# Sequence changes in a nanobody against the molybdopterin synthase sulfur carrier subunit

The target is the molybdopterin synthase sulfur carrier subunit from Bacillaceae.

Target sequence: MNKVLFFAHLRDAVGAEYLTLDAGGKTVAELKDELVEKYDLPRMETVMTAINEEFASNDEVIRDGDEIAFIPPVSGG

Starting nanobody, numbered sequentially: QVQLQESGGGLVQAGGSLRLSCAASGSIGSSNIMGWYRQAPGKEREFVAAIDSRGGPLYADSVKGRFTISRDNAKNTVYLQMNSLKPEDTAVYYCAVVLFRGRPGEYWGQGTQVTVSS

Predicted starting complex, target first:
């Protein structure tokens, strides 16, 4: 299982500060695509990603127990 | 309560350099990302650079190769070294902290003006 944190406008779109889901074995890009489909999140390709508090590329593979954060490049207030 | 204070802004000629500093007061712990955003008059605030808790940097394409972000975790301070400045870099520069623990969220400074003259 994975904890996925959302920041700025992504929290409003998802309706939560975080979700718990199973993303082990998926790439960051695959997780982004799934969340866009489920929550209708536009422009996720520009969102910064951290895995366990370190920046991660879209190609990085998520492991079970990883904590993911999605941080948009434009600020929310 | 997290408070952020930027410093180091000012007026500089094109091709010049400035170094911005941002010190966080209050408890931010070790689980955070620090960064810089900027906003020119009449434009949306845009991402400039960020640095994760391990010192890993991320840059906007428009500043890559010219700006360098760094942090001093002991002082809860992030720095932005801005070289080869262009008039297009003119903006208010905002420091930001993204917290992952305690009260997760984004926290912002008041901004510091950078003006690059031709």
């Amino acid at each position: 299982m994975n904890k996925v944190l959302f920041f700025a406008h992504l929290r409003d779109a998802v309706g939560a500060e975080y979700l718990t889901l199973d993303a082990g074995g998926k790439t960051v890009a695959e997780l982004k695509d799934e969340l866009v489909e489920k929550y209708d999140l536009p422009r996720m390709e520009t969102v910064m990603t951290a895995i366990n508090e370190e920046f991660a590329s879209n190609d990085e593979v998520i492991r079970d127990g990883d904590e993911i954060a999605f941080i948009p490049p434009v600020s929310g207030g | 309560q997290v408070q952020l204070q930027e410093s180091g802004g000012g007026l500089v000629q094109a091709g010049g350099s400035l170094r911005l500093s941002c010190a966080a007061s209050g408890s931010i712990g070790s689980s955070n990302i620090m960064g810089w955003y900027r906003q020119a008059p009449g434009k949306e605030r845009e991402f400039v650079a960020a640095i994760d808790s391990r010192g890993g940097p991320l840059y906007a394409d428009s500043v890559k190769g010219r700006f360098t972000i760094s942090r001093d975790n002991a002082k809860n301070t992030v720095y932005l070294q801005m070289n080869s400045l262009k008039p297009e870099d003119t903006a208010v520069y905002y420091c930001a902290v993204v917290l992952f623990r305690g009260r997760p969220g984004e926290y912002w400074g008041q901004g510091t003006q950078v003006t690059v003259s031709s």

All structures and binding outcomes here are computed predictions, not experimental measurements.

## D52→F and E106→M

The starting design is the first reference. Its D52 (CDR2) lies against target E54 and F55 and hydrogen-bonds to the F55 backbone. Its E106 (CDR3) contacts target F7 and A8 and hydrogen-bonds to the A8 backbone. Per the model, D52→F with E106→M probably impairs recognition. F52 spreads over target A50, E53, E54 and F55, and M106 moves to target I71. Neither side chain can replace the old hydrogen bonds, and binder R54 loses its salt bridge to target E54, which may outweigh the added packing.

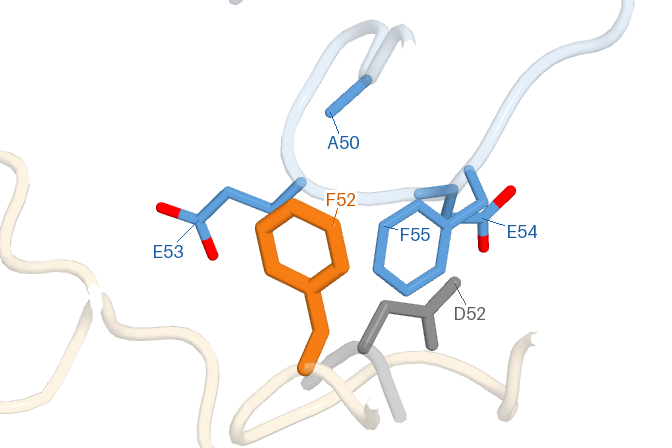
D52→F beside target A50, E53, E54 and F55, with the old side chain gray, the new one orange and target residues blue. These views use one predicted model apiece and draw its polar contacts as dashes; only those that persist from model to model count as bonds in the text.

## I51→H and L58→S

In CDR2, I51 only grazes target F55, while L58 rests on target M48 and F55. Predicted affinity for I51→H with L58→S falls far below the reference. The mutant has no reliable docked position. Serine may leave the hydrophobic patch uncovered, or histidine may disturb the nanobody's own packing.

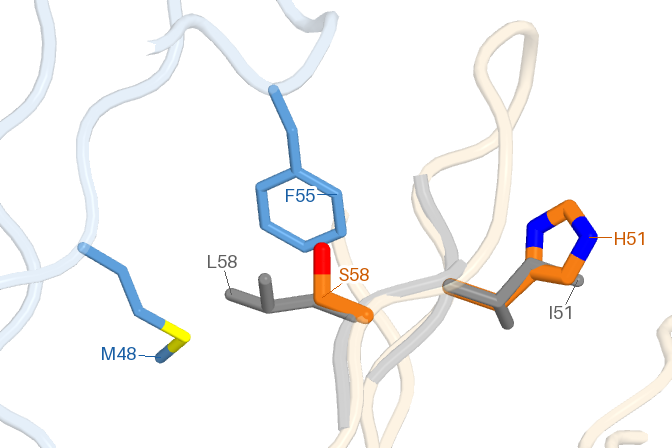
I51→H and L58→S laid onto the reference pose, with target M48 and F55.

## S31→R and S53→Y

S31 (CDR1) hydrogen-bonds to target E53, which binder S53 (CDR2) hardly reaches. Engineered into the reference, S31→R and S53→Y tighten predicted binding, and this mutant becomes the reference. R31 lies along target E53, Y53 covers target E53 and E54, and binder F100 gains target A50. Longer side chains and a positive charge plausibly suit this acidic loop, though neither change is tested alone.

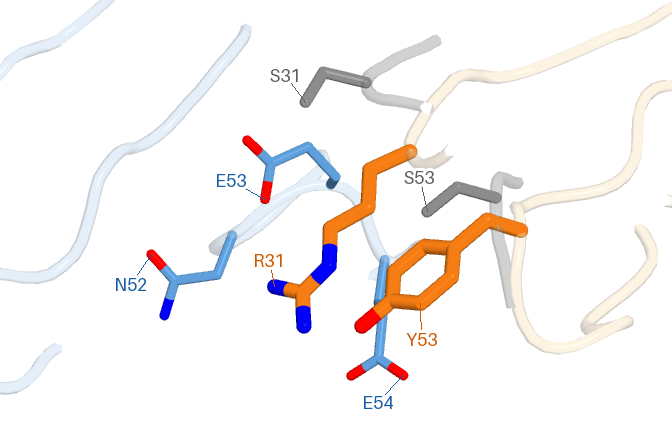
S31→R and S53→Y near target N52, E53 and E54.

## Y53→L and R54→H

Binder Y53 contacts target E53 and E54, and its neighbor R54 forms a salt bridge with E54. With Y53→L and R54→H, modelled binding drops sharply. L53 reaches only target E53, and H54 touches target E54 without the bridge. Binder D52 now sits close to that same carboxylate, so arginine may have been offsetting a repulsion. Binder V98 and F100 also lose target F7.

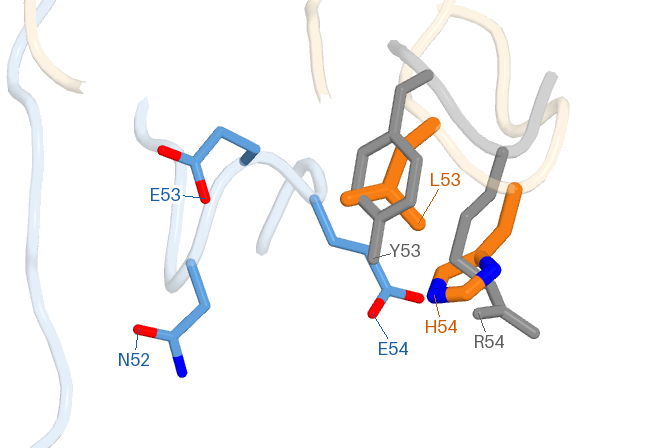
Y53→L and R54→H near target N52, E53 and E54.

## D52→E and F100→M

D52 holds the target F55 backbone, while F100 (CDR3) covers target F7, A50, E53, A69 and I71. The binder with D52→E and F100→M is predicted to be a much weaker hit than the reference. E52 keeps the hydrogen bond but brings its charge near target E54, and M100 misses target A50 and I71. Repulsion and thinner hydrophobic coverage could both contribute.

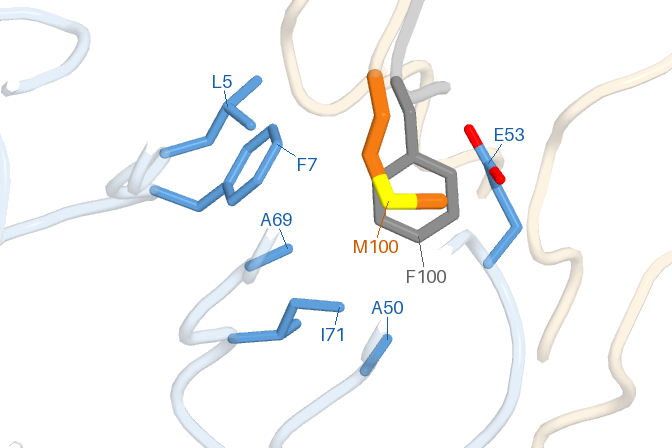
F100→M among target L5, F7, A50, E53, A69 and I71.

## D52→Y and L99→F

D52 sits against target E54 and F55, whereas L99 (CDR3) only skims target F7. Per the model, D52→Y with L99→F probably impairs recognition severely. No dependable complex emerges, so the cause is uncertain. A ring at 52 may fit poorly where aspartate meets the target backbone, although the F52 mutant still docks.

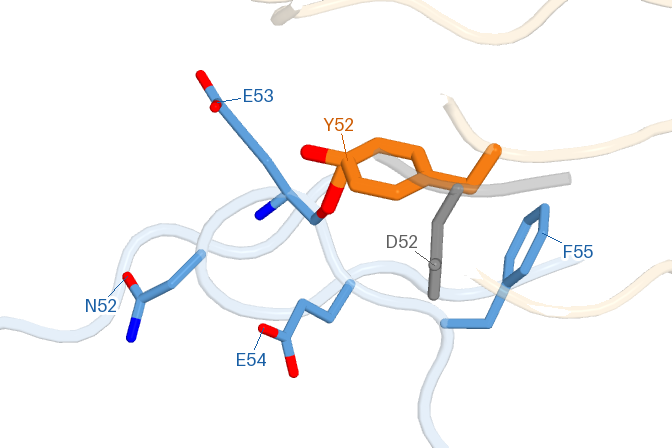
D52→Y near target N52, E53, E54 and F55.

## I51→Q and D52→S

I51 is marginal to target F55, and D52 bonds to that residue's backbone. Computed affinity for I51→Q with D52→S shows a steep decline from the reference. Q51 remains marginal, and S52 hydrogen-bonds to target E54 instead. Binder R54 and G55 gain backbone hydrogen bonds to target E54, but Y53 loses its packing on the acidic loop. The new bonds apparently do not compensate for the rearrangement.

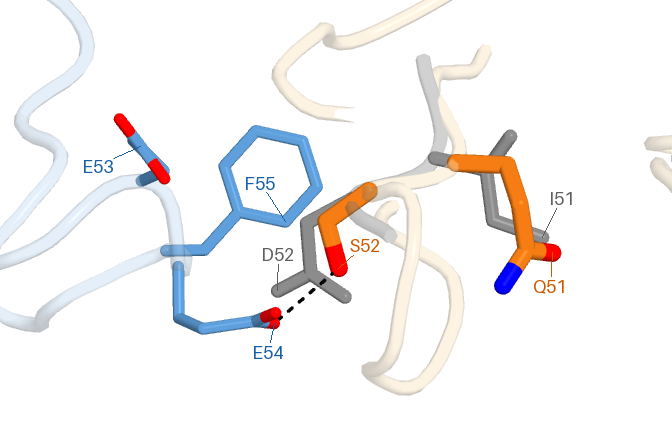
I51→Q and D52→S near target E53, E54 and F55.

## Y53→F and L99→D

Y53 lies over target E53 and E54, and L99 is at the fringe of target F7. Introduced together, Y53→F and L99→D greatly loosen predicted binding. Both new residues keep the old contacts, but binder F100 loses target A50 and P104 loses its backbone hydrogen bond to target R11. Aspartate may unsettle CDR3, though a role for the missing tyrosine hydroxyl cannot be excluded.

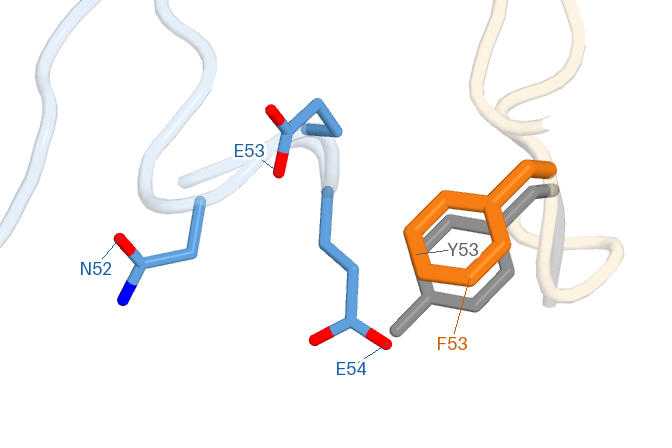
Y53→F near target N52, E53 and E54.

## Y53→N and G105→D

Y53 spans target E53 and E54, while G105 (CDR3) lightly brushes target F7 and R11. With Y53→N and G105→D, predicted binding goes down. N53 contacts target E53 and bonds to it backbone to backbone, and D105 stays peripheral. Binder R31 gains salt bridges to target E53 and E67, but R101 loses its bridge to E53. Binder F100 trades target A50 and I71 for L5, possibly a poorer seat for the ring.

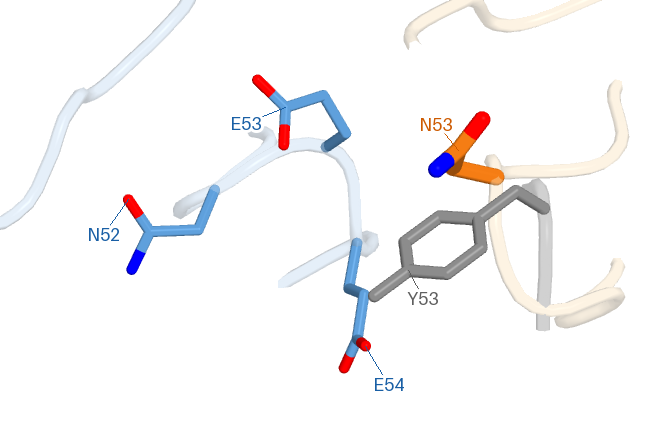
Y53→N near target N52, E53 and E54.

## F100→I and G105→M

F100 covers the target strand residues F7, A50, A69 and I71 as well as E53, and G105 lies just off target F7 and R11. The binder with F100→I and G105→M is expected to be a far weaker hit. Like methionine, I100 misses target A50 and I71, while M105 adds no real contact. Binder R101 also loses its bridge to target E67. Hydrophobicity alone may not replace the breadth of an aromatic ring.

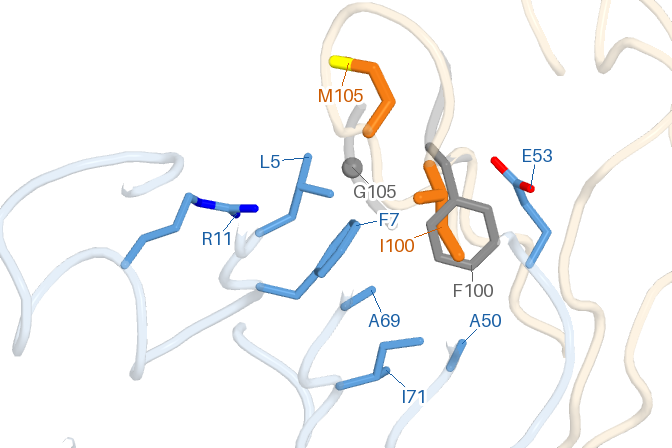
F100→I and G105→M with target L5, F7, R11, A50, E53, A69 and I71.

## I33→Q and L58→F

I33 (CDR1) and L58 both press on target F55, and L58 also meets target M48. Per the model, I33→Q with L58→F probably does heavy damage to recognition. The mutant cannot be placed with confidence. A polar amide and a bulkier ring may each spoil the aliphatic cradle around target F55.

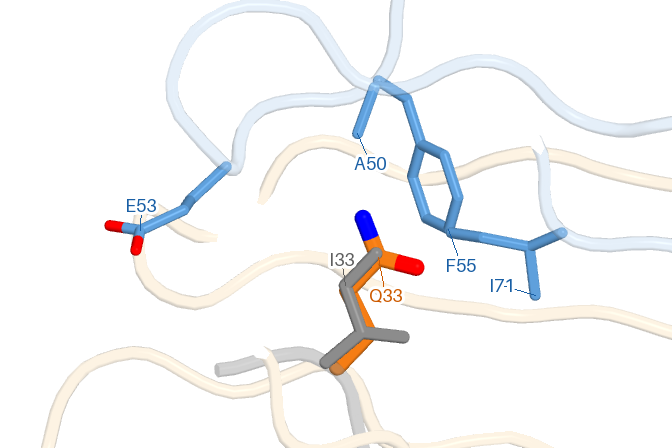
I33→Q near target A50, E53, F55 and I71.

## A50→I and Y53→N

Binder A50 (CDR2) sits against target F55, and Y53 against target E53 and E54. Predicted affinity for A50→I with Y53→N is far below the reference. I50 reaches target M48 as well as F55, while N53 makes only a backbone bond to target E53. Binder R31 gains polar contacts with target N52 and E53. Lost tyrosine packing or crowding at 50 may be responsible, but the contacts do not settle which.

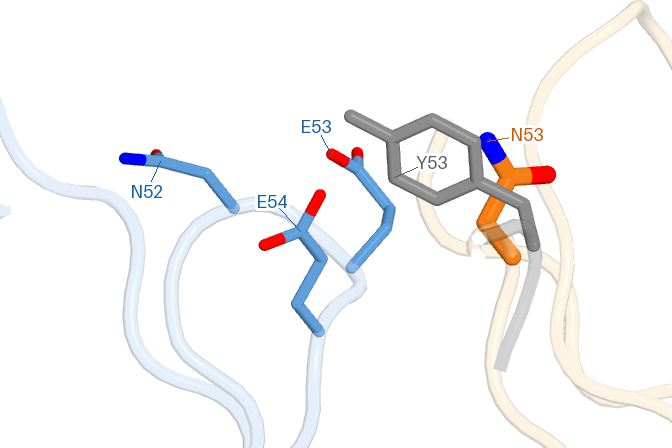
Y53→N with target N52, E53 and E54.

## Y53→K and E106→I

Y53 rests on target E53 and E54, and E106 contacts target F7 and A8, bonding to the A8 backbone. Engineered into the reference, Y53→K and E106→I tighten modelled binding, and the mutant becomes the new reference. K53 keeps the packing, forms a salt bridge with target E53, and hydrogen-bonds to the backbones of target N52 and E53. Binder R31 also bridges to E53, while I106 touches only target F7. Charge complementarity is a likely reason, although removing the glutamate may contribute too.

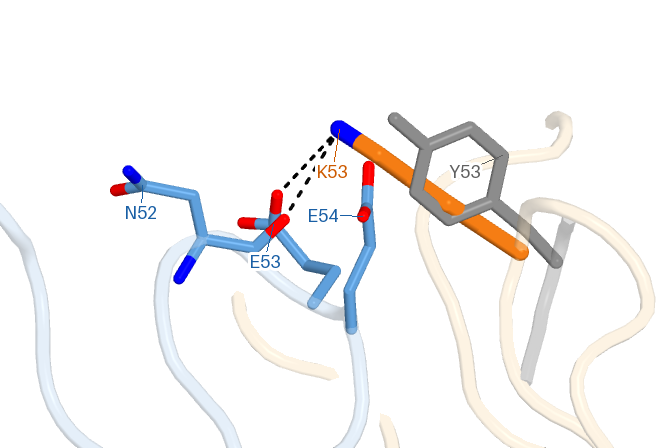
Y53→K near target N52, E53 and E54.

## A50→N and K53→Y

Binder A50 contacts target F55, and K53 engages target N52, E53 and E54. With A50→N and K53→Y, computed binding falls a long way. Y53 retains the packing but none of lysine's polar bonds, and N50 puts an amide against hydrophobic target M48 and F55. Either could be costly, and both larger residues tried at 50 accompany large predicted losses.

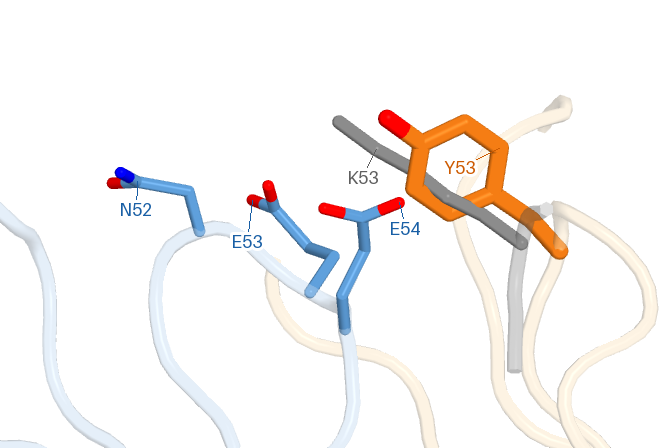
K53→Y near target N52, E53 and E54.

## I51→F and P104→K

I51 scarcely meets target F55. P104 (CDR3) lies on target L5 and F7, with its backbone bonded to target R11. The binder with I51→F and P104→K is a much weaker predicted hit, and its placement is unresolved. Lysine would remove proline's rigidity and bring positive charge near target R11, while phenylalanine may strain the base of CDR2.

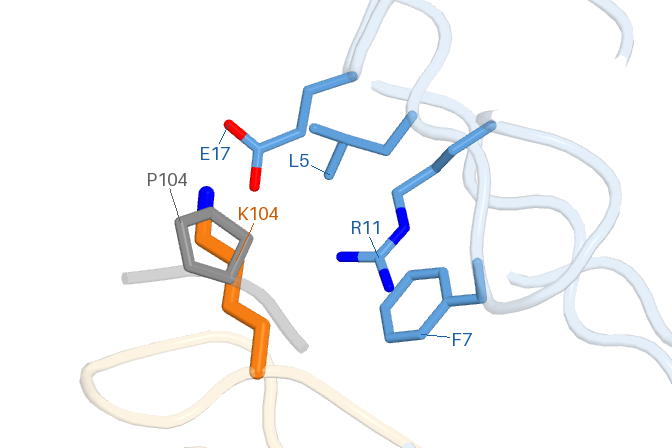
P104→K near target L5, F7, R11 and E17.

## D52→R and L58→K

D52 contacts target E54 and F55, and L58 covers target M48 and F55. Per the model, D52→R with L58→K probably weakens recognition drastically. No trustworthy binding mode is found. Despite the acidic loop nearby, positive charge seems misplaced when it replaces a backbone hydrogen-bond partner and a hydrophobic contact.

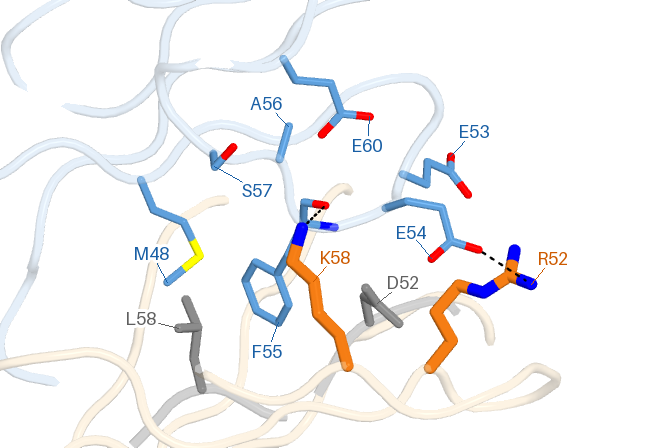
D52→R and L58→K with target M48, E53, E54, F55, A56, S57 and E60.

## I51→E and R101→Y

I51 is barely within reach of target F55, while R101 (CDR3) forms salt bridges with target E53 and E67. Expected affinity for I51→E with R101→Y declines greatly from the reference. E51 stays peripheral, and Y101 offers only a hydrogen bond to target E67. New framework contacts with target P72, P73 and S75 apparently cannot offset the lost charge pairing, or a possible cost of glutamate at 51.

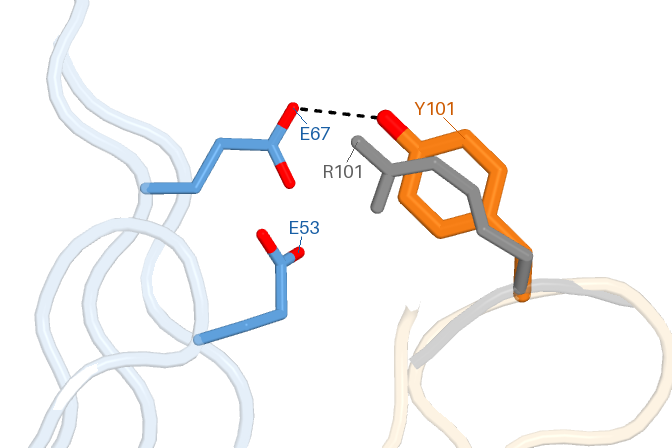
R101→Y near target E53 and E67.

## R31→Y and I33→L

R31 forms a salt bridge with target E53, and I33 contacts target F55. Placed in the reference, R31→Y and I33→L loosen predicted binding substantially. Both still touch the same partners, but the salt bridge is gone and binder K53 loses its bonds to the backbones of target N52 and E53. The polar network probably suffers, though leucine's different shape may also matter.

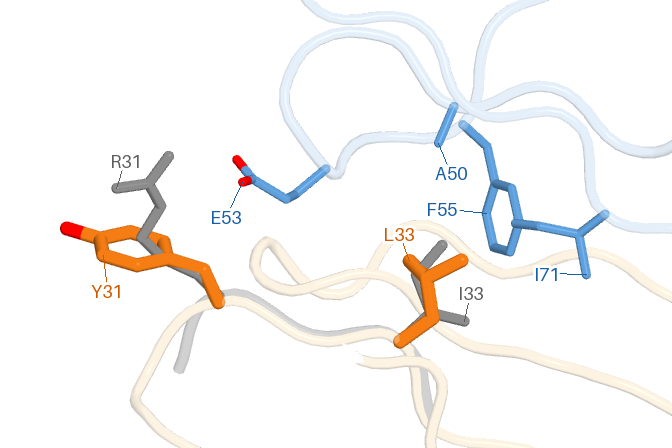
R31→Y and I33→L with target A50, E53, F55 and I71.

## D52→S and L99→E

D52 grips the target F55 backbone, and L99 only grazes target F7. With D52→S and L99→E, modelled binding goes down. S52 again bonds to target E54, this time leaving F55, and E99 stays peripheral. Binder K53 loses its backbone bonds to the acidic loop and its packing on target E53, suggesting that aspartate helps position CDR2.

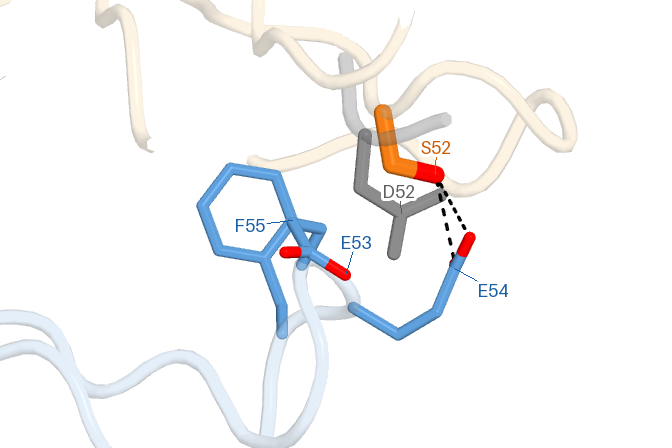
D52→S near target E53, E54 and F55.

## What the target asks of a binder

The best design carries S31→R, S53→K and E106→I. It is predicted to bind far better than the start, with moderate confidence in the interface.

Final sequence: QVQLQESGGGLVQAGGSLRLSCAASGSIGSRNIMGWYRQAPGKEREFVAAIDKRGGPLYADSVKGRFTISRDNAKNTVYLQMNSLKPEDTAVYYCAVVLFRGRPGIYWGQGTQVTVSS

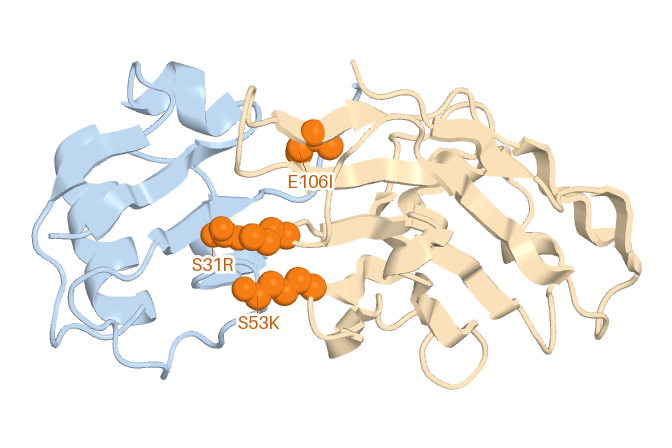
The final complex, with the target pale blue, the binder pale orange and side chains that differ from the start as orange spheres.

Every mutant pairs changes, so preferences at single positions are inferences. The predictions favor long, positive side chains at binder positions 31, 53, 54 and 101, facing target E53, E54 and E67. They also favor aspartate at 52, where it bonds to the target F55 backbone despite the acidic surroundings.

Around target F55 and M48, the favored arrangement is a small A50 with aliphatic I33 and L58, supported by framework F47. On the strand surface, it is an aromatic F100 spanning target F7, A69 and I71, alongside V98, P104 and I106.

The predictions argue against removing the basic residues, enlarging position 50, putting polar groups against target F55, or replacing the ring at 100. Binder I51, L99 and G105 make little contact, yet every mutant that alters them is predicted to bind worse, so they should not be assumed free to vary.